Interviewer: The target is the transcriptional coactivator p15 (PC4) C-terminal domain-containing protein from Posidoniimonas corsicana.

Target sequence: MTNSTTKNAPVDRVRLGRISAAIWKQTAGDGKTFYNFTIERSYKDEAGNYQSAASFSLGDALVVAKLANLVDTRIRKLMDAEYAASRSDEEYGDAE

Starting minibinder: MSEALREFIEVMKNYLNKGEAKLFIRLVETNGKVRRRAEKLARMFREKVKKESYNKAAIILEFYVLDILEEYGQ

Here is the predicted structure of the unmutated complex.
């Protein structure tokens, strides 16, 4: 019934100029979680209103590449932290 | 300030860098023109999030806030 808009927020994001990446944690139909990401650029249209798009020009290409690299690193850190937490739970009695 | 603006500020904290967020909050608190513009942006965000993805709405509004910071942050 009541939903918080913050529940829709990305788990992480990176902004380089007018181009940004957002990382999302999603839940599959079987309850397993996974990460995906989006990359968008912001621009002003002819009316002066900001818009966003997921298409890019040649001049954006290296920025997009850098964002994808950063996203890869950040998602892997998230997955590593989850794996470590999961293993800690499974081996709880061994850690004594 | 309105509830909409409080919520919008919390969203913008997740999109703006730390210095930008601090400046935006300070300007909203100390400048009536900024506060009135921010109230309109907060309402725009609420409407856009109904029609667009949360991230798309937030990115669009982030740049309106960055414009405010450029105009009033000197």
């Amino acid at each position: 019934m009541t939903n918080s808009t913050t529940k829709n927020a990305p788990v992480d994001r990176v902004r380089l100029g007018r181009i940004s990446a957002a990382i999302w944690k999603q839940t599959a139909g079987d309850g397993k979680t996974f990460y995906n990401f989006t990359i968008e650029r912001s621009y002003k249209d002819e009316a002066g209103n900001y818009q966003s798009a997921a298409s890019f020009s040649l001049g954006d290409a290296l920025v997009v590449a850098k964002l994808a690299n950063l996203v890869d690193t950040r998602i892997r850190k998230l997955m590593d932290a989850e794996y470590a937490a999961s293993r800690s739970d499974e081996e709880y009695g061994d850690a004594e | 300030m309105s509830e909409a603006l409080r919520e919008f500020i919390e969203v913008m904290k997740n999109y703006l860098n730390k210095g930008e967020a601090k400046l935006f909050i300070r300007l909203v608190e100390t400048n009536g023109k900024v506060r009135r513009r921010a109230e309109k942006l907060a309402r725009m965000f609420r409407e856009k999030v109904k029609k667009e993805s949360y991230n798309k709405a937030a990115i669009i509004l982030e740049f309106y806030v960055l414009d405010i910071l450029e105009e009033y942050g000197q």

Designer: None of these binders has been made or tested, so every structure and outcome is a prediction.

Interviewer: Say whether changing the binder's phenylalanine 63 to methionine, in helix 4, raises binding.

Designer: It does, in the prediction, making this the current lead. Methionine keeps the ring's packing against the target's Arg18, Ser42 and Tyr50 but gives up Arg15. A flexible chain may fit this spot more comfortably.

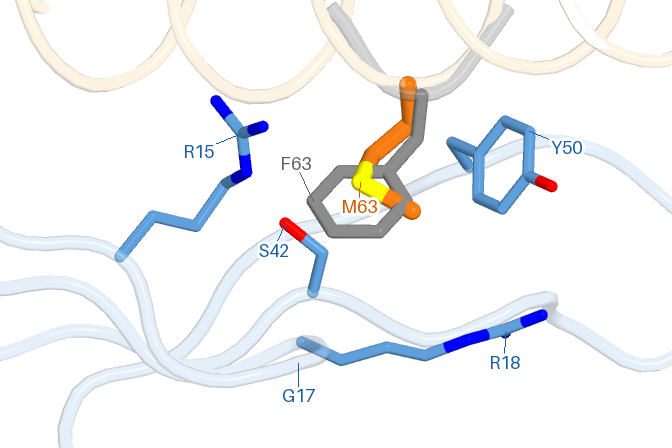
Phenylalanine 63 to methionine near the target's Arg15, Arg18, Ser42 and Tyr50, with the old side chain gray, the new one orange and target residues blue. In every panel, a dashed line is a polar contact in that particular model; the text follows the consensus of the predictions, so the two can differ.

Interviewer: Does serine 53 to phenylalanine, in a binder loop, give better affinity than the current lead has?

Designer: No, predicted affinity is poorer. Neither residue touches the target consistently, so the contacts don't explain it.

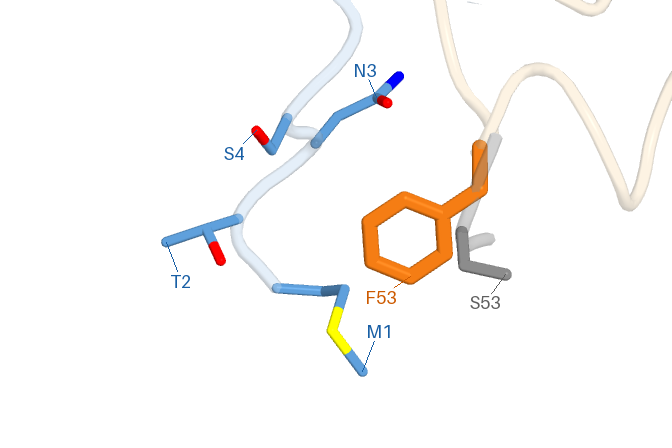
Serine 53 to phenylalanine, with the target's Met1 through Ser4.

Interviewer: What's your verdict on tyrosine 15 to phenylalanine, in helix 1: help, hindrance or neither?

Designer: A predicted hindrance. Tyrosine packs against the target's Pro10 and Arg13, with a backbone hydrogen bond to Arg13. Phenylalanine keeps only the Arg13 packing, so the hydroxyl may help seat this residue.

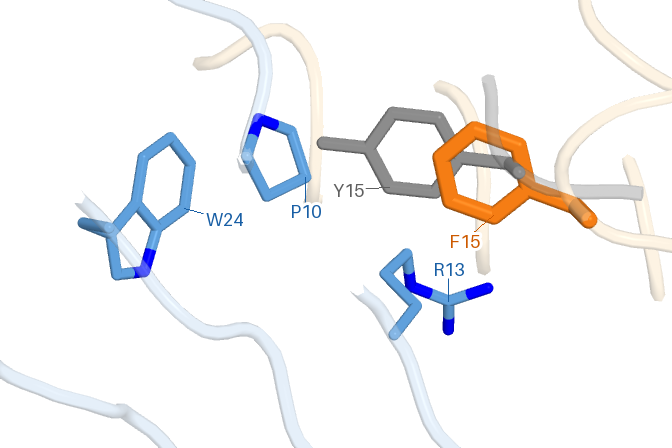
Tyrosine 15 to phenylalanine, with the target's Pro10, Arg13 and Trp24.

Interviewer: Determine whether binding rises after tyrosine 15 to glutamate.

Designer: No, predicted binding falls steeply, and no reliable pose emerges. Negative charge might seem suited to the target's Arg13, but apparently cannot replace tyrosine's packing.

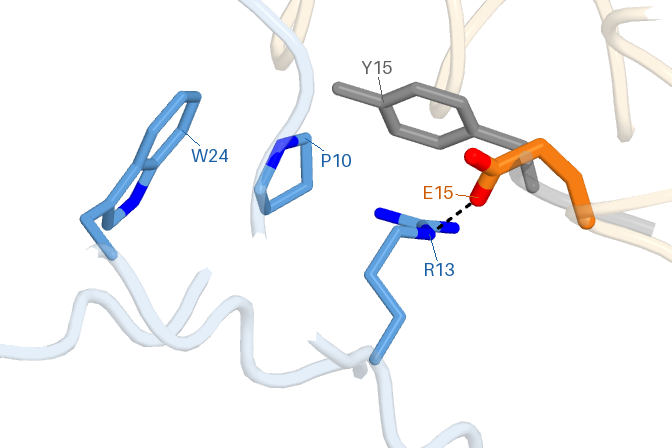
Tyrosine 15 to glutamate, with the target's Pro10, Arg13 and Trp24.

Interviewer: Does isoleucine 60 to tyrosine, in helix 4, raise binding?

Designer: It does, as modelled, and becomes the current lead. Isoleucine touches the target's Tyr50, Gln51 and Ser52; tyrosine keeps only Tyr50, and the pose shifts. The binder's Ile59 now meets Arg13, its Leu66 meets Arg18, and its Tyr64 hydrogen-bonds to the Gly48 backbone. Meanwhile, the binder's Asn14 leaves the target's Ala9, and its Tyr15 loses the Pro10 contact and the Arg13 hydrogen bond. The gain may come from this reseating onto helix 4.

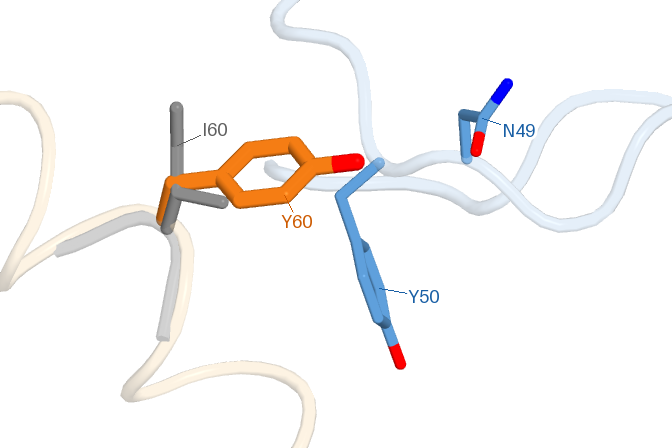
Isoleucine 60 to tyrosine by the target's Asn49 and Tyr50, with the old binder laid onto the new pose.

Interviewer: Do leucine 16 to valine, in a loop, and glutamate 20 to leucine, in helix 2, together improve affinity?

Designer: No, predicted affinity is far poorer, with no dependable pose. Leu16 only grazes the target's Arg15, whereas Glu20 forms a salt bridge with it. Losing that charge pair is the likelier cause, but the substitutions aren't separated.

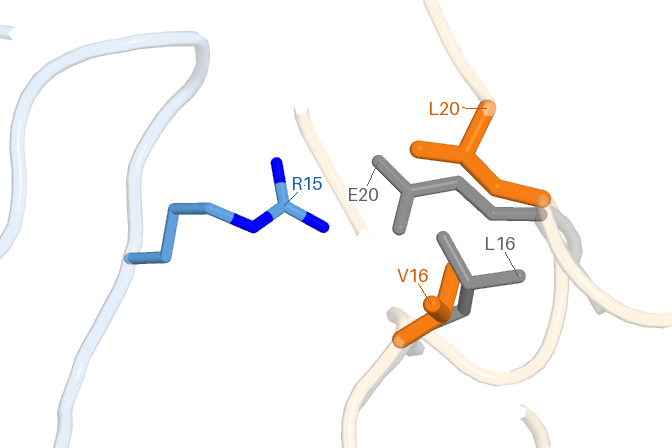
Leucine 16 to valine and glutamate 20 to leucine, laid onto the earlier pose by the target's Arg15.

Interviewer: Is glutamate 62 to alanine, in helix 4, a help, a hindrance or neither?

Designer: A large predicted hindrance, leaving the binder's placement uncertain. Glutamate forms salt bridges with the target's Arg13 and Arg15 and packs against Arg15. Alanine has neither the charge nor the reach, which suggests this glutamate is an anchor.

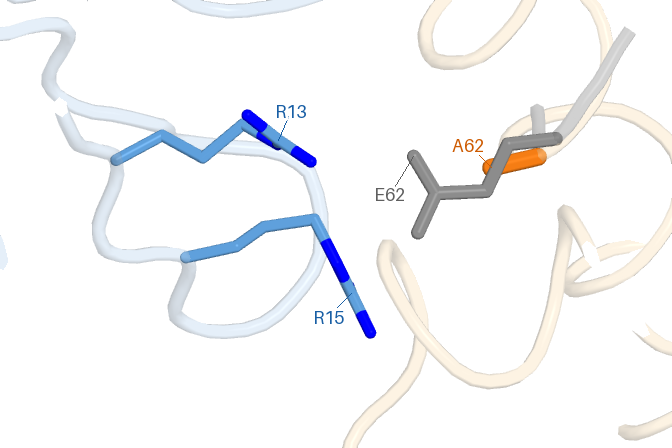
Glutamate 62 to alanine, with the target's Arg13 and Arg15.

Interviewer: Does binding rise after asparagine 55 to tyrosine and isoleucine 59 to threonine, both in helix 4?

Designer: Yes, predicted binding rises, and both carry forward in the current lead. Asparagine merely brushes the target's Pro10, while tyrosine covers Ala9, Pro10 and Arg13 and hydrogen-bonds to Arg13. Threonine packs on Arg13 as isoleucine does, and the binder's Met63 gains a backbone hydrogen bond with the target's Arg18. A ring with a polar tip plausibly suits this patch, though the credit belongs to the pair.

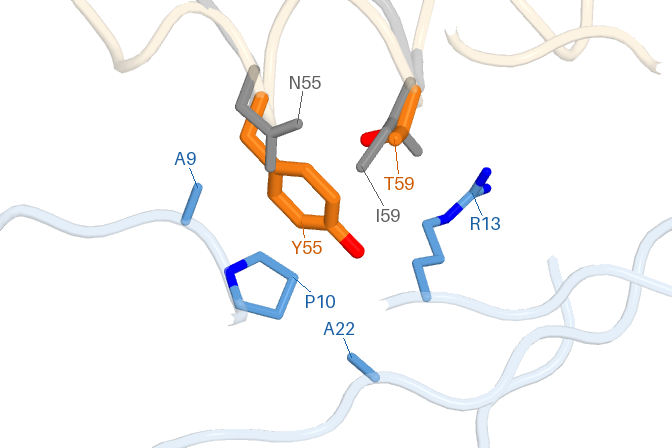
Asparagine 55 to tyrosine and isoleucine 59 to threonine, with the target's Ala9, Pro10, Arg13 and Ala22.

Interviewer: Say whether aspartate 67 to isoleucine, in helix 4, raises binding.

Designer: It doesn't; it lowers predicted binding sharply, and no convincing pose remains. Aspartate pairs with the target's Arg18 and Lys44, and both hydrogen-bonds to and packs against Tyr50. A hydrocarbon side chain presumably leaves those polar groups without their partner.

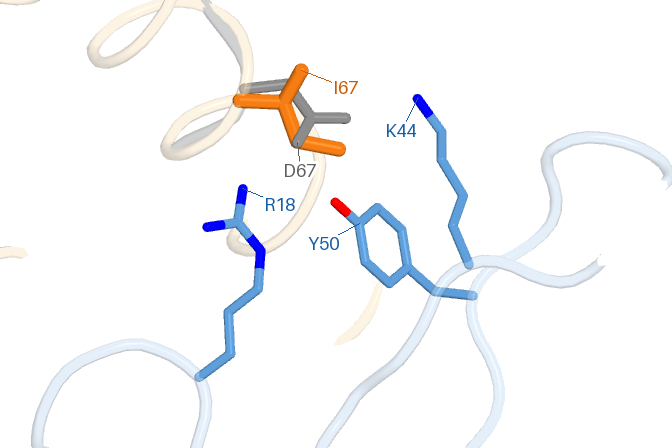
Aspartate 67 to isoleucine, laid onto the earlier pose by the target's Arg18, Lys44 and Tyr50.

Interviewer: Does tyrosine 60 to asparagine give better affinity than the current lead has?

Designer: No, predicted affinity is about equal, so tyrosine stays. Packing on the target's Tyr50 gives way to a hydrogen bond with its backbone. The trade seems even, so a ring isn't essential here.

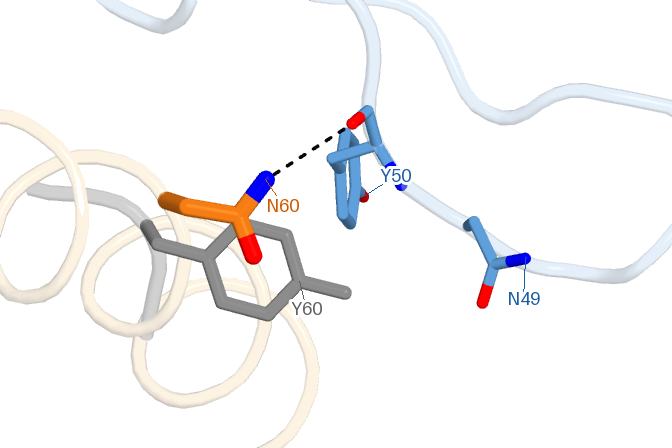
Tyrosine 60 to asparagine, with the target's Asn49 and Tyr50.

Interviewer: What's your verdict on tyrosine 64 to lysine with glutamate 70 to glutamine, both in helix 4?

Designer: A major hindrance, as computed. Tyrosine packs on the target's Tyr50 and hydrogen-bonds to the Gly48 backbone; lysine hardly reaches either. Glutamine reduces a salt bridge with the target's Arg18 to a hydrogen bond. Other contacts rearrange too, with the binder's Thr59 leaving the target's Arg13. Both substitutions make the binder more positive against a positive surface, and either could be responsible.

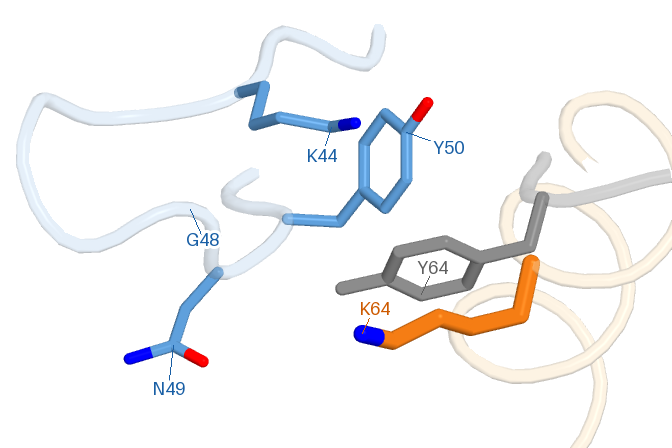
Tyrosine 64 to lysine, with the target's Lys44, Gly48, Asn49 and Tyr50.

Interviewer: Determine whether binding rises after tyrosine 60 to phenylalanine plus leucine 66 to phenylalanine, also in helix 4.

Designer: No, predicted binding falls a long way. Position 60 still packs on the target's Tyr50, and position 66 on Arg15 and Arg18. However, the binder's Tyr55 loses its hydrogen bond to the target's Arg13, and Thr59 its packing there. The substitutions may nudge the helix out of place.

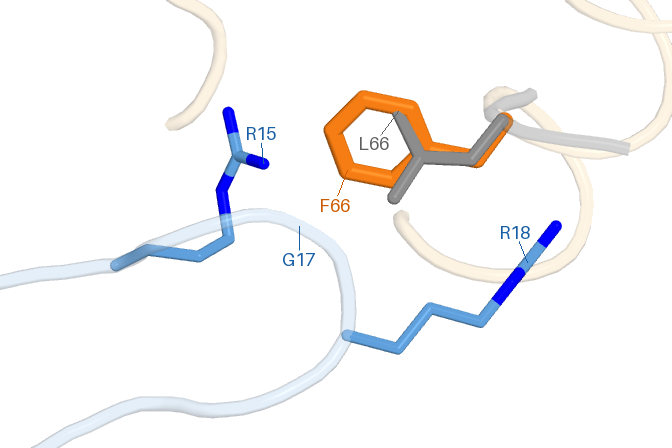
Leucine 66 to phenylalanine, with the target's Arg15, Gly17 and Arg18.

Interviewer: Does glutamate 52 to aspartate, in a binder loop, raise binding?

Designer: It doesn't; predicted binding is flat, and the current lead stands. Glutamate only skims the target's Lys7 and the shorter aspartate makes no lasting contact, so little seems at stake.

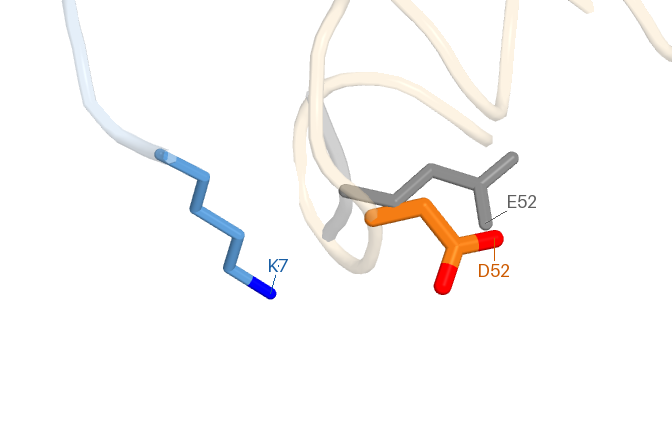
Glutamate 52 to aspartate, with the target's Lys7.

Interviewer: Does leucine 66 to phenylalanine on its own give better affinity?

Designer: No, predicted affinity is poorer. Leucine lies against the target's Arg15 and Arg18; the ring exchanges Arg15 for Gly17, and the binder's Met63 loses its backbone hydrogen bond with Arg18. Phenylalanine may be too bulky here. The drop is smaller than with both phenylalanines, hinting that losing the hydroxyl at position 60 also costs something in that pair.

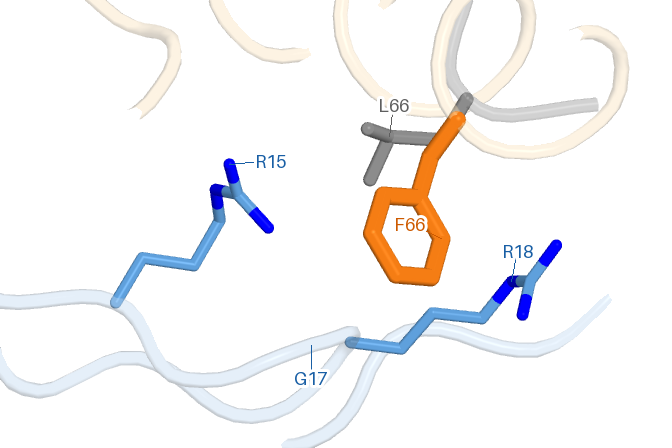
Leucine 66 to phenylalanine alone, with the target's Arg15, Gly17 and Arg18.

Interviewer: Help, hindrance or neither: glutamate 20 to arginine with tyrosine 55 to phenylalanine?

Designer: A severe hindrance, by prediction. The salt bridge to the target's Arg15 becomes a glancing contact between like charges. Phenylalanine keeps the target's Ala9 and Pro10 and adds Trp24, but loses Arg13, hydrogen bond included. The binder's Tyr15 regains its backbone bond with Arg13, while its Met63 lets go of Arg18. Either substitution could account for the loss.

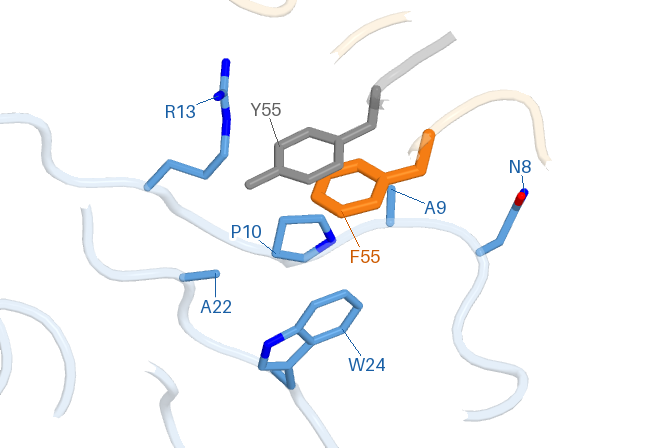
Tyrosine 55 to phenylalanine, with the target's Ala9, Pro10, Arg13 and Trp24.

Interviewer: Does binding rise after serine 53 to histidine?

Designer: No, predicted binding stays flat, so serine remains. It sits at the fringe of the target's Lys7 and Asn8, whereas histidine packs on Asn8 and hydrogen-bonds to it. An added contact at the edge need not pay, perhaps because water serves that asparagine equally well.

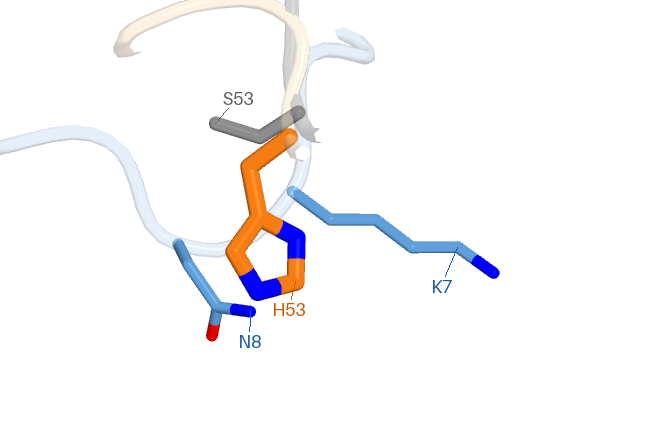
Serine 53 to histidine by the target's Lys7 and Asn8, with the old binder laid onto the new pose.

Interviewer: Which design comes out best?

Designer: The one combining phenylalanine 63 to methionine, isoleucine 60 to tyrosine, asparagine 55 to tyrosine and isoleucine 59 to threonine. It is predicted to bind far better than the start, with a confidently modelled interface.

Final sequence: MSEALREFIEVMKNYLNKGEAKLFIRLVETNGKVRRRAEKLARMFREKVKKESYYKAATYLEMYVLDILEEYGQ

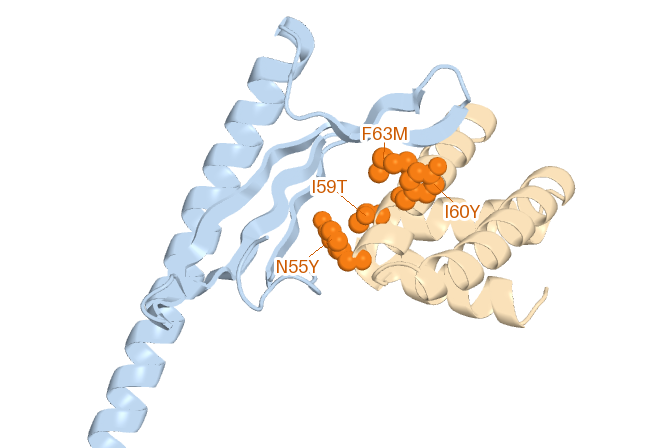
The whole final complex, with the target pale blue, the binder pale orange and side chains that differ from the start as orange spheres.

Interviewer: What does this target want from a binder?

Designer: The predictions favor acidic side chains facing its positive charges, mostly from helix 4. The clearest cases are the binder's Glu62, against Arg13 and Arg15, and Asp67, against Arg18 and Lys44. Its Glu20 and Glu70 also meet the target's Arg15 and Arg18, though they change only in paired substitutions.

Around those charges, the predictions favor close packing: flexible methionine at binder position 63, leucine at 66, and tyrosine or asparagine at 60 beside the target's Tyr50. With evidence only from pairs, they also favor the binder's Tyr55 and Thr59 over the target's Arg13, and its Tyr64 against Gly48 and Tyr50.

They argue against removing or reversing the acids, putting phenylalanine at 53, 63 or 66, and replacing the binder's Tyr15, at least in the earlier pose. The loop substitutions tried at 52 and 53 bring no predicted gain.